# Mutating a nanobody against a bacterial plasmid stabilization protein

The target is a bacterial plasmid stabilization protein, or possibly one domain of it. The site is a mostly helical surface where phenylalanines and isoleucines form a hydrophobic patch bordered by lysines.

Target sequence: MEITFYPSFIKSFKKKIKNDKSLIIHFQEKLDIFKENPYDTRLKTHKLTGKLKDMYSFSISYDIRIIFSFYEKDKVIFEDVGTHDEVY

Starting nanobody: QVQLQESGGGLVQPGGSLRLSCAASGSDFSITPMGWYRQPPGKQREWVATIYVSDLAEYADSVKGRFAISRDNAKNTVYLQMNDLKPEDTAVYYCNAEEGDVNSWGQGTQVTVSS

The two are predicted to dock like this:
Amino acid sequence: MEITFYPSFIKSFKKKIKNDKSLIIHFQEKLDIFKENPYDTRLKTHKLTGKLKDMYSFSISYDIRIIFSFYEKDKVIFEDVGTHDEVY
Amino acid sequence: QVQLQESGGGLVQPGGSLRLSCAASGSDFSITPMGWYRQPPGKQREWVATIYVSDLAEYADSVKGRFAISRDNAKNTVYLQMNDLKPEDTAVYYCNAEEGDVNSWGQGTQVTVSS
């Protein structure tokens, strides 16, 4: 699984996650799971609808999700991260 | 409270490659943002690259496409692969660890690019 981190994701990561030790730990754990299988049930991955069609999200904590898309079958783009209201 | 030790510096010809290593101890390495800074002769220290967690990294424009930062959590080590080296890359390179409000620095390793 190859992951590309878009500038929008990096900006949100630095603002919301970088300085929160608990969120960084959750991010690392979920990222490891994602690299093995992006559809692992622990991620609660689902396809988005409406304005975010063709995108997916997965959960890194109760209220923080990553928005991503597939570029190819084993290549993904991380587009944004944040709470439900911040990313939908 | 993290201790950092750089290695891998040296003299290299223009167009050459070098890999710097930074061994870290005394912290939660895998979640600690790690970076490289450099100080060219007679200039201020400048940022080169930062790796946050896993392979999430950022680069200064002057090194994009030529340098690659990476980490090995099993070895508590961060690397800087430097390719297509230029005379302006000559500097003392410092490893950095960002632990909340505290930044830890290594002693530096000299990189000299000269024909």

Numbering runs sequentially along each chain and follows no antibody scheme. Structures and binding changes alike come from a model's assessment of each variant, not from measurement.

At the start, the nanobody's CDR2 lays Y52, V53 and L56 around target F13, while S54 and D55 reach target K35. Binder E58 and E98 form salt bridges with target K14 and K18, respectively. In CDR1, D28 pairs with target K21, and I31 rests against target K21 and I24. This nanobody is our first working design.

## Y52F, L56Y and E58D

Together, Y52F, L56Y and E58D are predicted to destabilize the complex severely. The mutant cannot be placed reliably, so we have only the old contacts to reason from. Binder L56 sits among target F5, F9, I10 and F13, where tyrosine may be too bulky, and a shorter acid at binder position 58 may fall short of target K14. We keep the starting design.

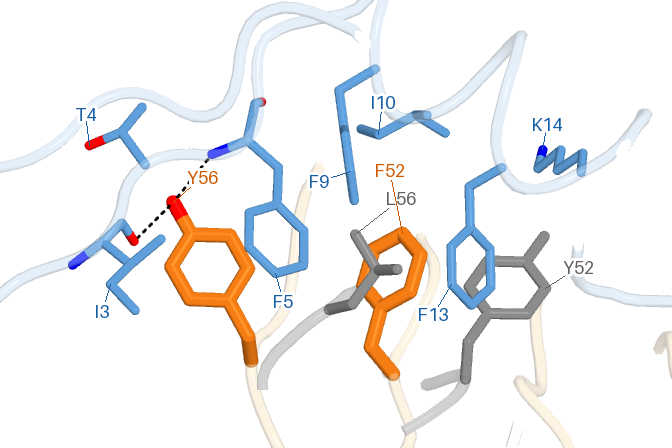
L56Y and Y52F near target F5, F9, I10, F13 and K14, with old side chains in gray, new ones in orange and target residues in blue. Throughout, dashed lines are the polar contacts of just the one model drawn; the description keeps to bonds found in a majority of the models.

## M34I, S54Q and A57I

The combination of M34I, S54Q and A57I gives a predicted gain and becomes the working design. Serine at binder position 54 only hydrogen-bonds to target K35. The longer glutamine keeps that bond, adds others to target D32 and the backbone of Q28, and lies against target F27, Q28 and L31, although binder D55 loses its salt bridge.

Binder position 34 makes no lasting contact and 57 only grazes target I10, before and after. Glutamine is therefore the likeliest contributor, though this mutant does not isolate it.

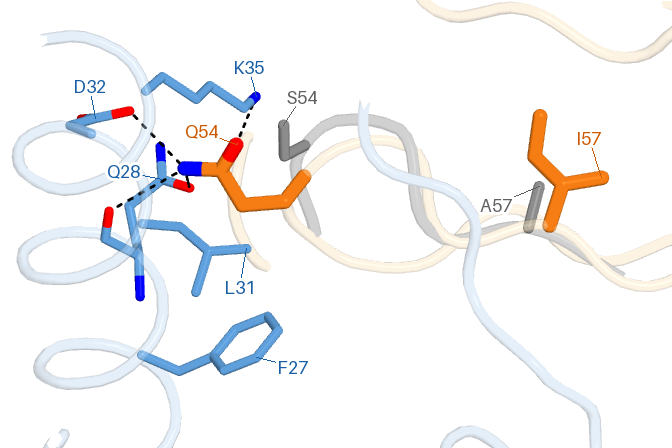
S54Q and A57I, shown with target F27, Q28, L31, D32 and K35.

## P33A and L56M

P33A with L56M is predicted to stabilize the complex, and both are carried forward. In CDR1, alanine gives up proline's faint contact with target K18. Methionine meets the same target residues as leucine: F5, F9, I10 and F13. Its flexible, unbranched chain may settle better among the rings, but the contacts do not tell us which mutation helps.

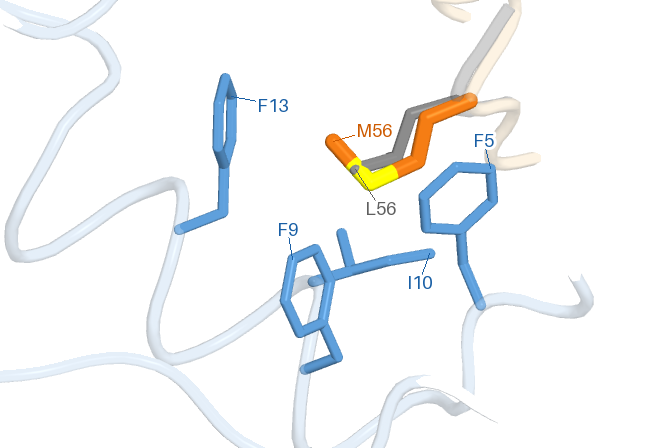
L56M among target F5, F9, I10 and F13.

## Q54L and E58D

A large predicted loss follows from Q54L and E58D, and no dependable binding geometry emerges. Leucine cannot make the side-chain hydrogen bonds that binder Q54 offers to target Q28, D32 and K35. Aspartate again shortens the side chain that pairs with target K14. Either could be responsible, and neither is kept.

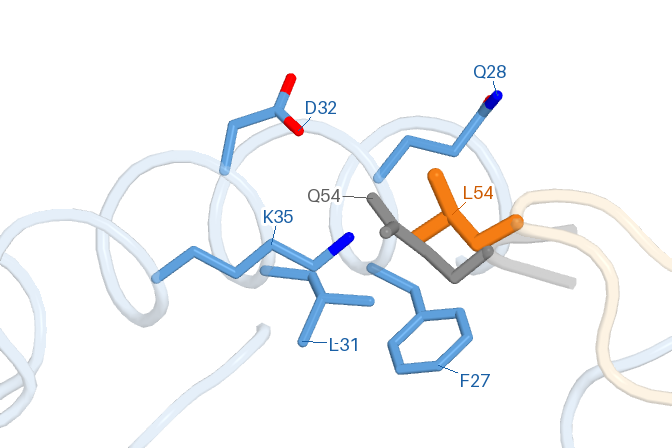
Q54L beside target F27, Q28, L31, D32 and K35.

## F29S and Y52F

With F29S and Y52F, predicted stability is essentially unchanged. Phenylalanine retains tyrosine's contacts with target F13, K14 and K18 and adds I10, which suggests that the ring matters more than the hydroxyl. Binder position 29 has no steady contact in either form. Elsewhere, binder M56 gains target F27 while binder I31 loses target I24. The working design stays as it is.

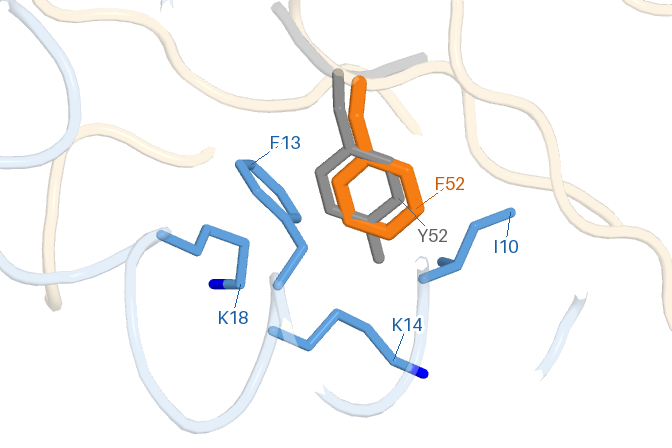
Y52F against target I10, F13, K14 and K18.

## Q54D, E58D and E98Q

The mutant carrying Q54D, E58D and E98Q is predicted to form a far less stable complex and is set aside. Its position on the target is uncertain, but each mutation has a plausible cost. Aspartate at binder position 54 brings negative charge toward target D32, the shorter acid at 58 may strain the bridge to target K14, and neutralizing CDR3's E98 removes the charge that pairs with target K18.

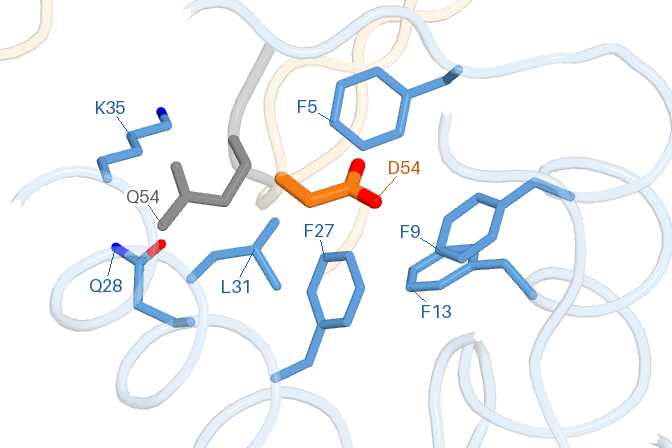
Q54D, laid onto the earlier design's pose, with target F5, F9, F13, F27, Q28, L31 and K35.

## Y52R, I57V and D101E

Y52R, I57V and D101E produce a steep predicted loss and are dropped. There is no trustworthy pose to inspect. Binder I57 and D101 have little or no contact in the working design, so suspicion falls on the arginine, which replaces an aromatic ring with a positive charge beside target K14 and K18.

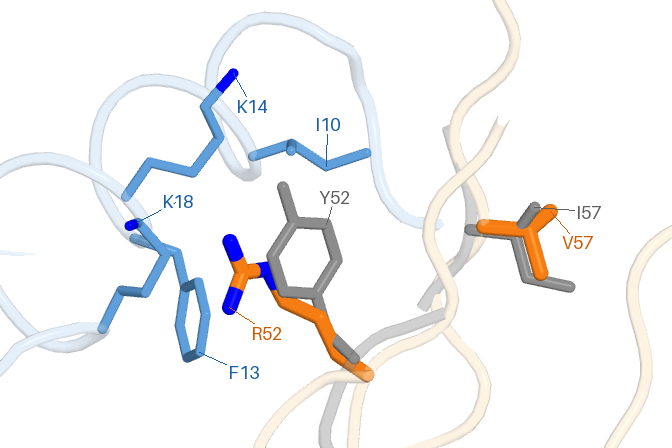
Y52R and I57V, superposed on the earlier design's pose, near target I10, F13, K14 and K18.

## V53G, E98L and G100D

Introducing V53G, E98L and G100D is predicted to destabilize the complex greatly, leaving its arrangement unresolved. Glycine removes the side chain that sits against target F13, I24, F27 and Q28, and leucine cannot form the salt bridge to target K18. Binder G100, which only brushes target N19, also acquires a charge. We cannot separate these effects, and none of the mutations goes forward.

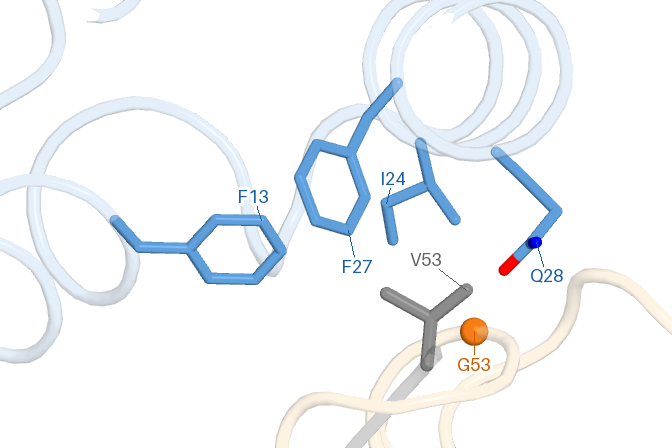
V53G with target F13, I24, F27 and Q28.

## I31L, V53T and G100L

For I31L, V53T and G100L, the predicted loss is large, so the working design stands. The mutant does add contacts: the CDR1 leucine reaches target I25, the CDR3 leucine leans on target N19, and threonine hydrogen-bonds to target Q28. However, threonine also puts a hydroxyl among target F13, I24 and F27, and binder Q54 loses its bond to target D32. Burying that polar group may cost more than the new contacts return.

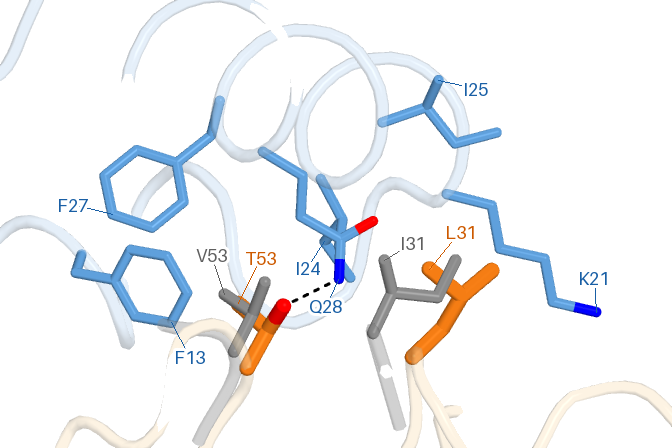
V53T and I31L alongside target F13, K21, I24, I25, F27 and Q28.

## Q54S, M56L and I57A

The reversions Q54S, M56L and I57A are predicted to destabilize the complex sharply and are not adopted. Giving up glutamine's reach and methionine's flexibility is a reasonable explanation. Yet this mutant has no reliable pose, whereas the starting design has one with the same CDR2. The two differ only by P33A and M34I, and the contacts do not explain the contrast.

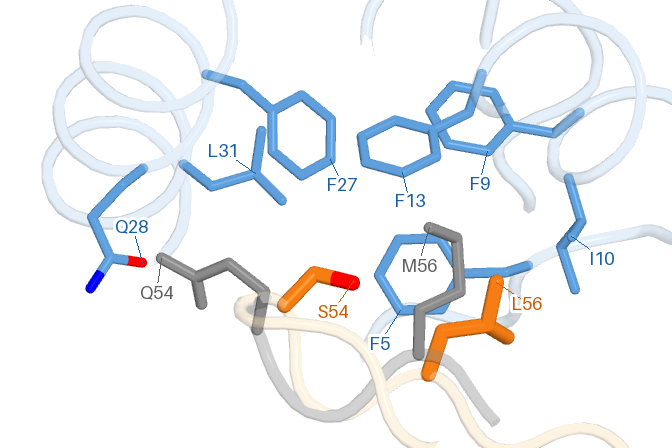
Q54S and M56L, placed on the earlier design's pose, with target F5, F9, I10, F13, F27, Q28 and L31.

## S30G, I34M and Q54G

S30G, I34M and Q54G bring a predicted loss. Glycine at binder position 54 only skims target F5, F27 and L31, and all of glutamine's hydrogen bonds are gone, which is probably the main cost. Binder position 30 loses a marginal contact with target Q28, and 34 still has no steady partner. Target I24 passes from binder I31 to T32, and binder M56 picks up target F27. We retain the working design.

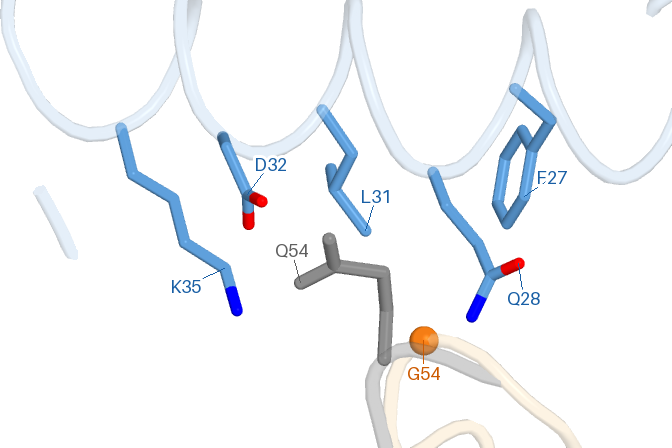
Q54G next to target F27, Q28, L31, D32 and K35.

## S30Y and V53N

Pairing S30Y with V53N is predicted to destabilize the complex heavily, and both are discarded. The tyrosine finds target K21, but asparagine keeps only target I24 and F27 from valine's contacts, losing F13 and Q28. Next door, binder Q54 loses its bonds to target D32 and the Q28 backbone. As with threonine, a polar side chain appears ill suited to this hydrophobic spot.

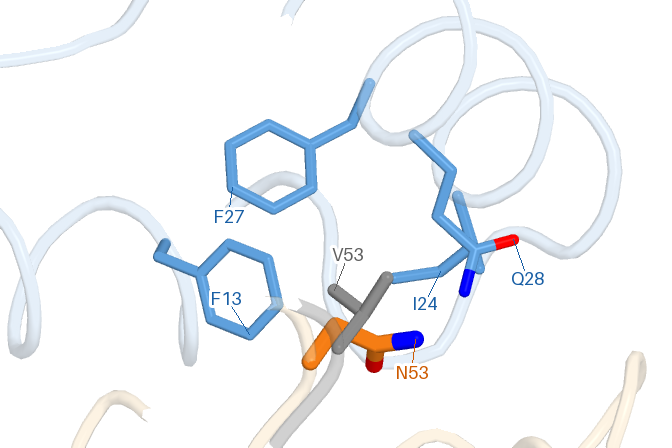
V53N facing target F13, I24, F27 and Q28.

## Y52F, V53L and D101E

A large predicted loss accompanies Y52F, V53L and D101E, leaving the working design in place. The ring at binder position 52 keeps its partners, and 101 still makes no steady contact. Leucine at 53, however, holds only target F27. Binder Q54 comes away from target F27, L31 and the Q28 backbone, although binder M56 gains F27. Since Y52F appears tolerated alongside F29S, I suspect that leucine's shape fits poorly and displaces its neighbor.

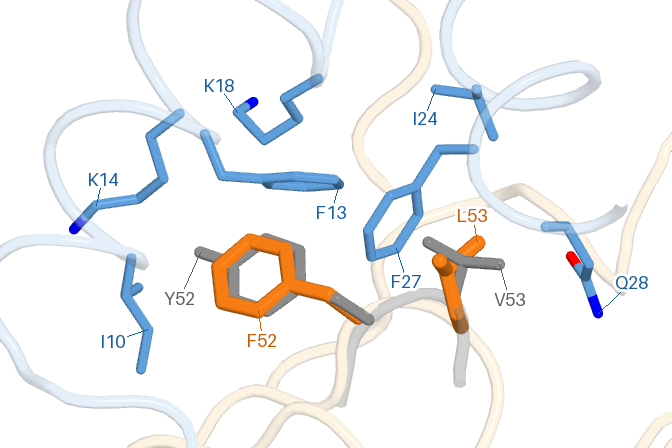
Y52F and V53L with target I10, F13, K14, K18, I24, F27 and Q28.

## F29S, T32V and N103Q

F29S, T32V and N103Q are predicted to stabilize the complex, and this mutant becomes the working design. In CDR1, T32 has no steady contact, whereas valine nestles against target K18 and I24. Exchanging a hydroxyl for a methyl plausibly suits the isoleucine and the lysine's aliphatic stem.

Binder M56 also gains target F27, while binder I31 loses target I24 and binder Q54 loses its bond to the target Q28 backbone. Binder positions 29 and 103 stay out of contact, so valine is the most evident explanation, though it is not tested alone.

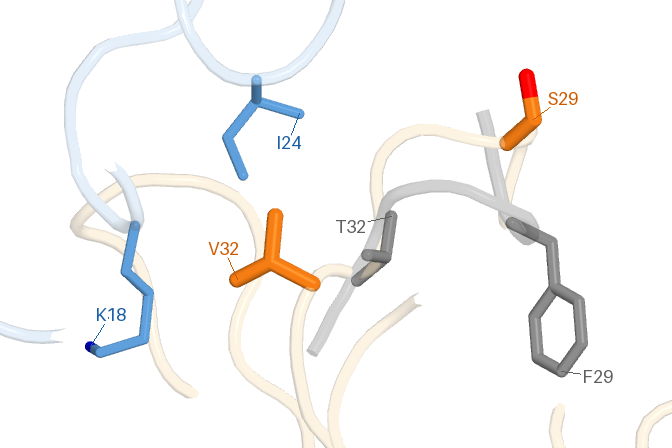
T32V and F29S, shown with target K18 and I24.

## M56L and I57T

M56L plus I57T gives a predicted loss and is not carried forward. Leucine keeps target F5, F9, F13 and F27 but loses I10, which binder position 57 only grazes in either form. Target I24 shifts from binder V32 to V53, binder Q54 regains its backbone bond, and binder E58 adds packing against target K14. A loss despite those additions is consistent with methionine fitting the aromatic cluster better, though threonine may share the blame.

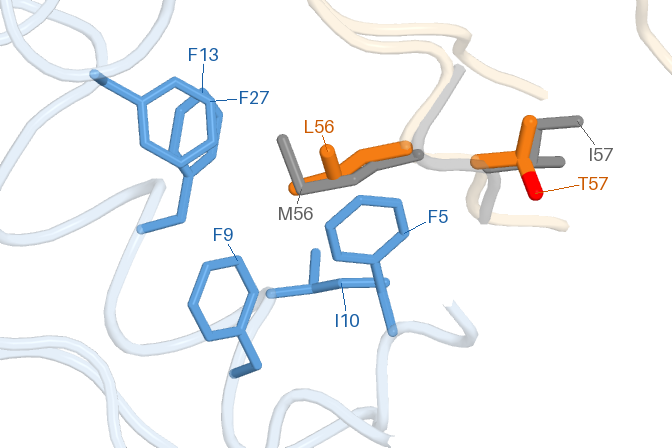
M56L and I57T near target F5, F9, I10, F13 and F27.

## Y52I and V53I

Y52I and V53I are predicted to destabilize the complex, so neither is kept. Isoleucine at binder position 52 still meets target F13 and K14 but misses K18, which the ring reaches. At 53 it preserves valine's contacts and adds target I24, while binder Q54 gains target F5. The missing ring seems the likelier cost, although extra bulk at 53 cannot be excluded.

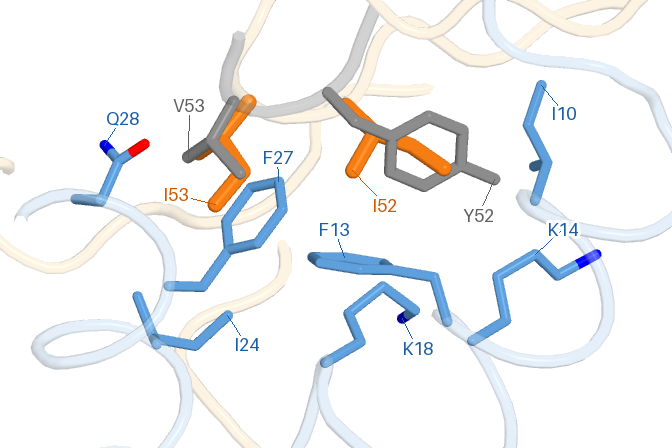
V53I and Y52I among target I10, F13, K14, K18, I24, F27 and Q28.

## The resulting design

The best design overall comes from the F29S, T32V and N103Q mutant, which also inherits P33A, M34I, S54Q, L56M and A57I. It shows a large predicted gain over the start, and its interface is modelled with confidence.

Final nanobody: QVQLQESGGGLVQPGGSLRLSCAASGSDSSIVAIGWYRQPPGKQREWVATIYVQDMIEYADSVKGRFAISRDNAKNTVYLQMNDLKPEDTAVYYCNAEEGDVQSWGQGTQVTVSS

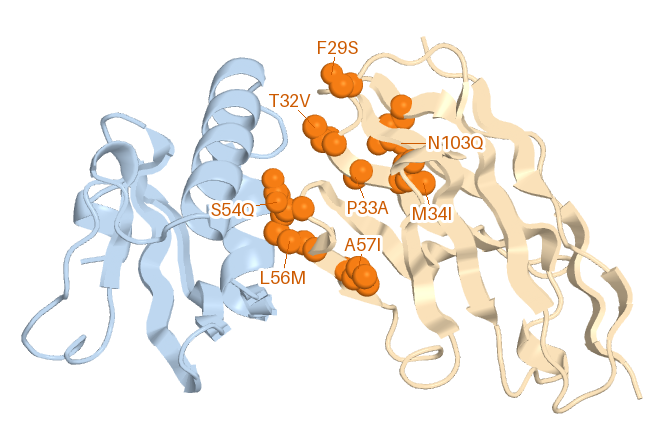
The whole final complex, with the target in pale blue, the binder in pale orange and the side chains that differ from the start as orange spheres.

## What this target wants from a binder

The predictions favor a closely fitted hydrophobic CDR2 around target F13. That means an aromatic ring at binder position 52 lying along target K14 and K18, a small β-branched valine at 53 against target F13 and F27, and methionine at 56 among target F5, F9, I10, F13 and F27. Valine at binder position 32 extends this surface to target K18 and I24.

At the edge, they favor long polar side chains: binder Q54 hydrogen-bonding to target Q28 and K35, and binder E58 and E98 pairing with target K14 and K18.

They disfavor glycine, leucine or polar residues at binder position 53, arginine or isoleucine at 52, tyrosine or a return to leucine at 56, replacing the glutamine at 54, shortening the acid at 58 and removing the charge at 98. Every mutant changes several residues at once, so each of these preferences is an inference from combinations.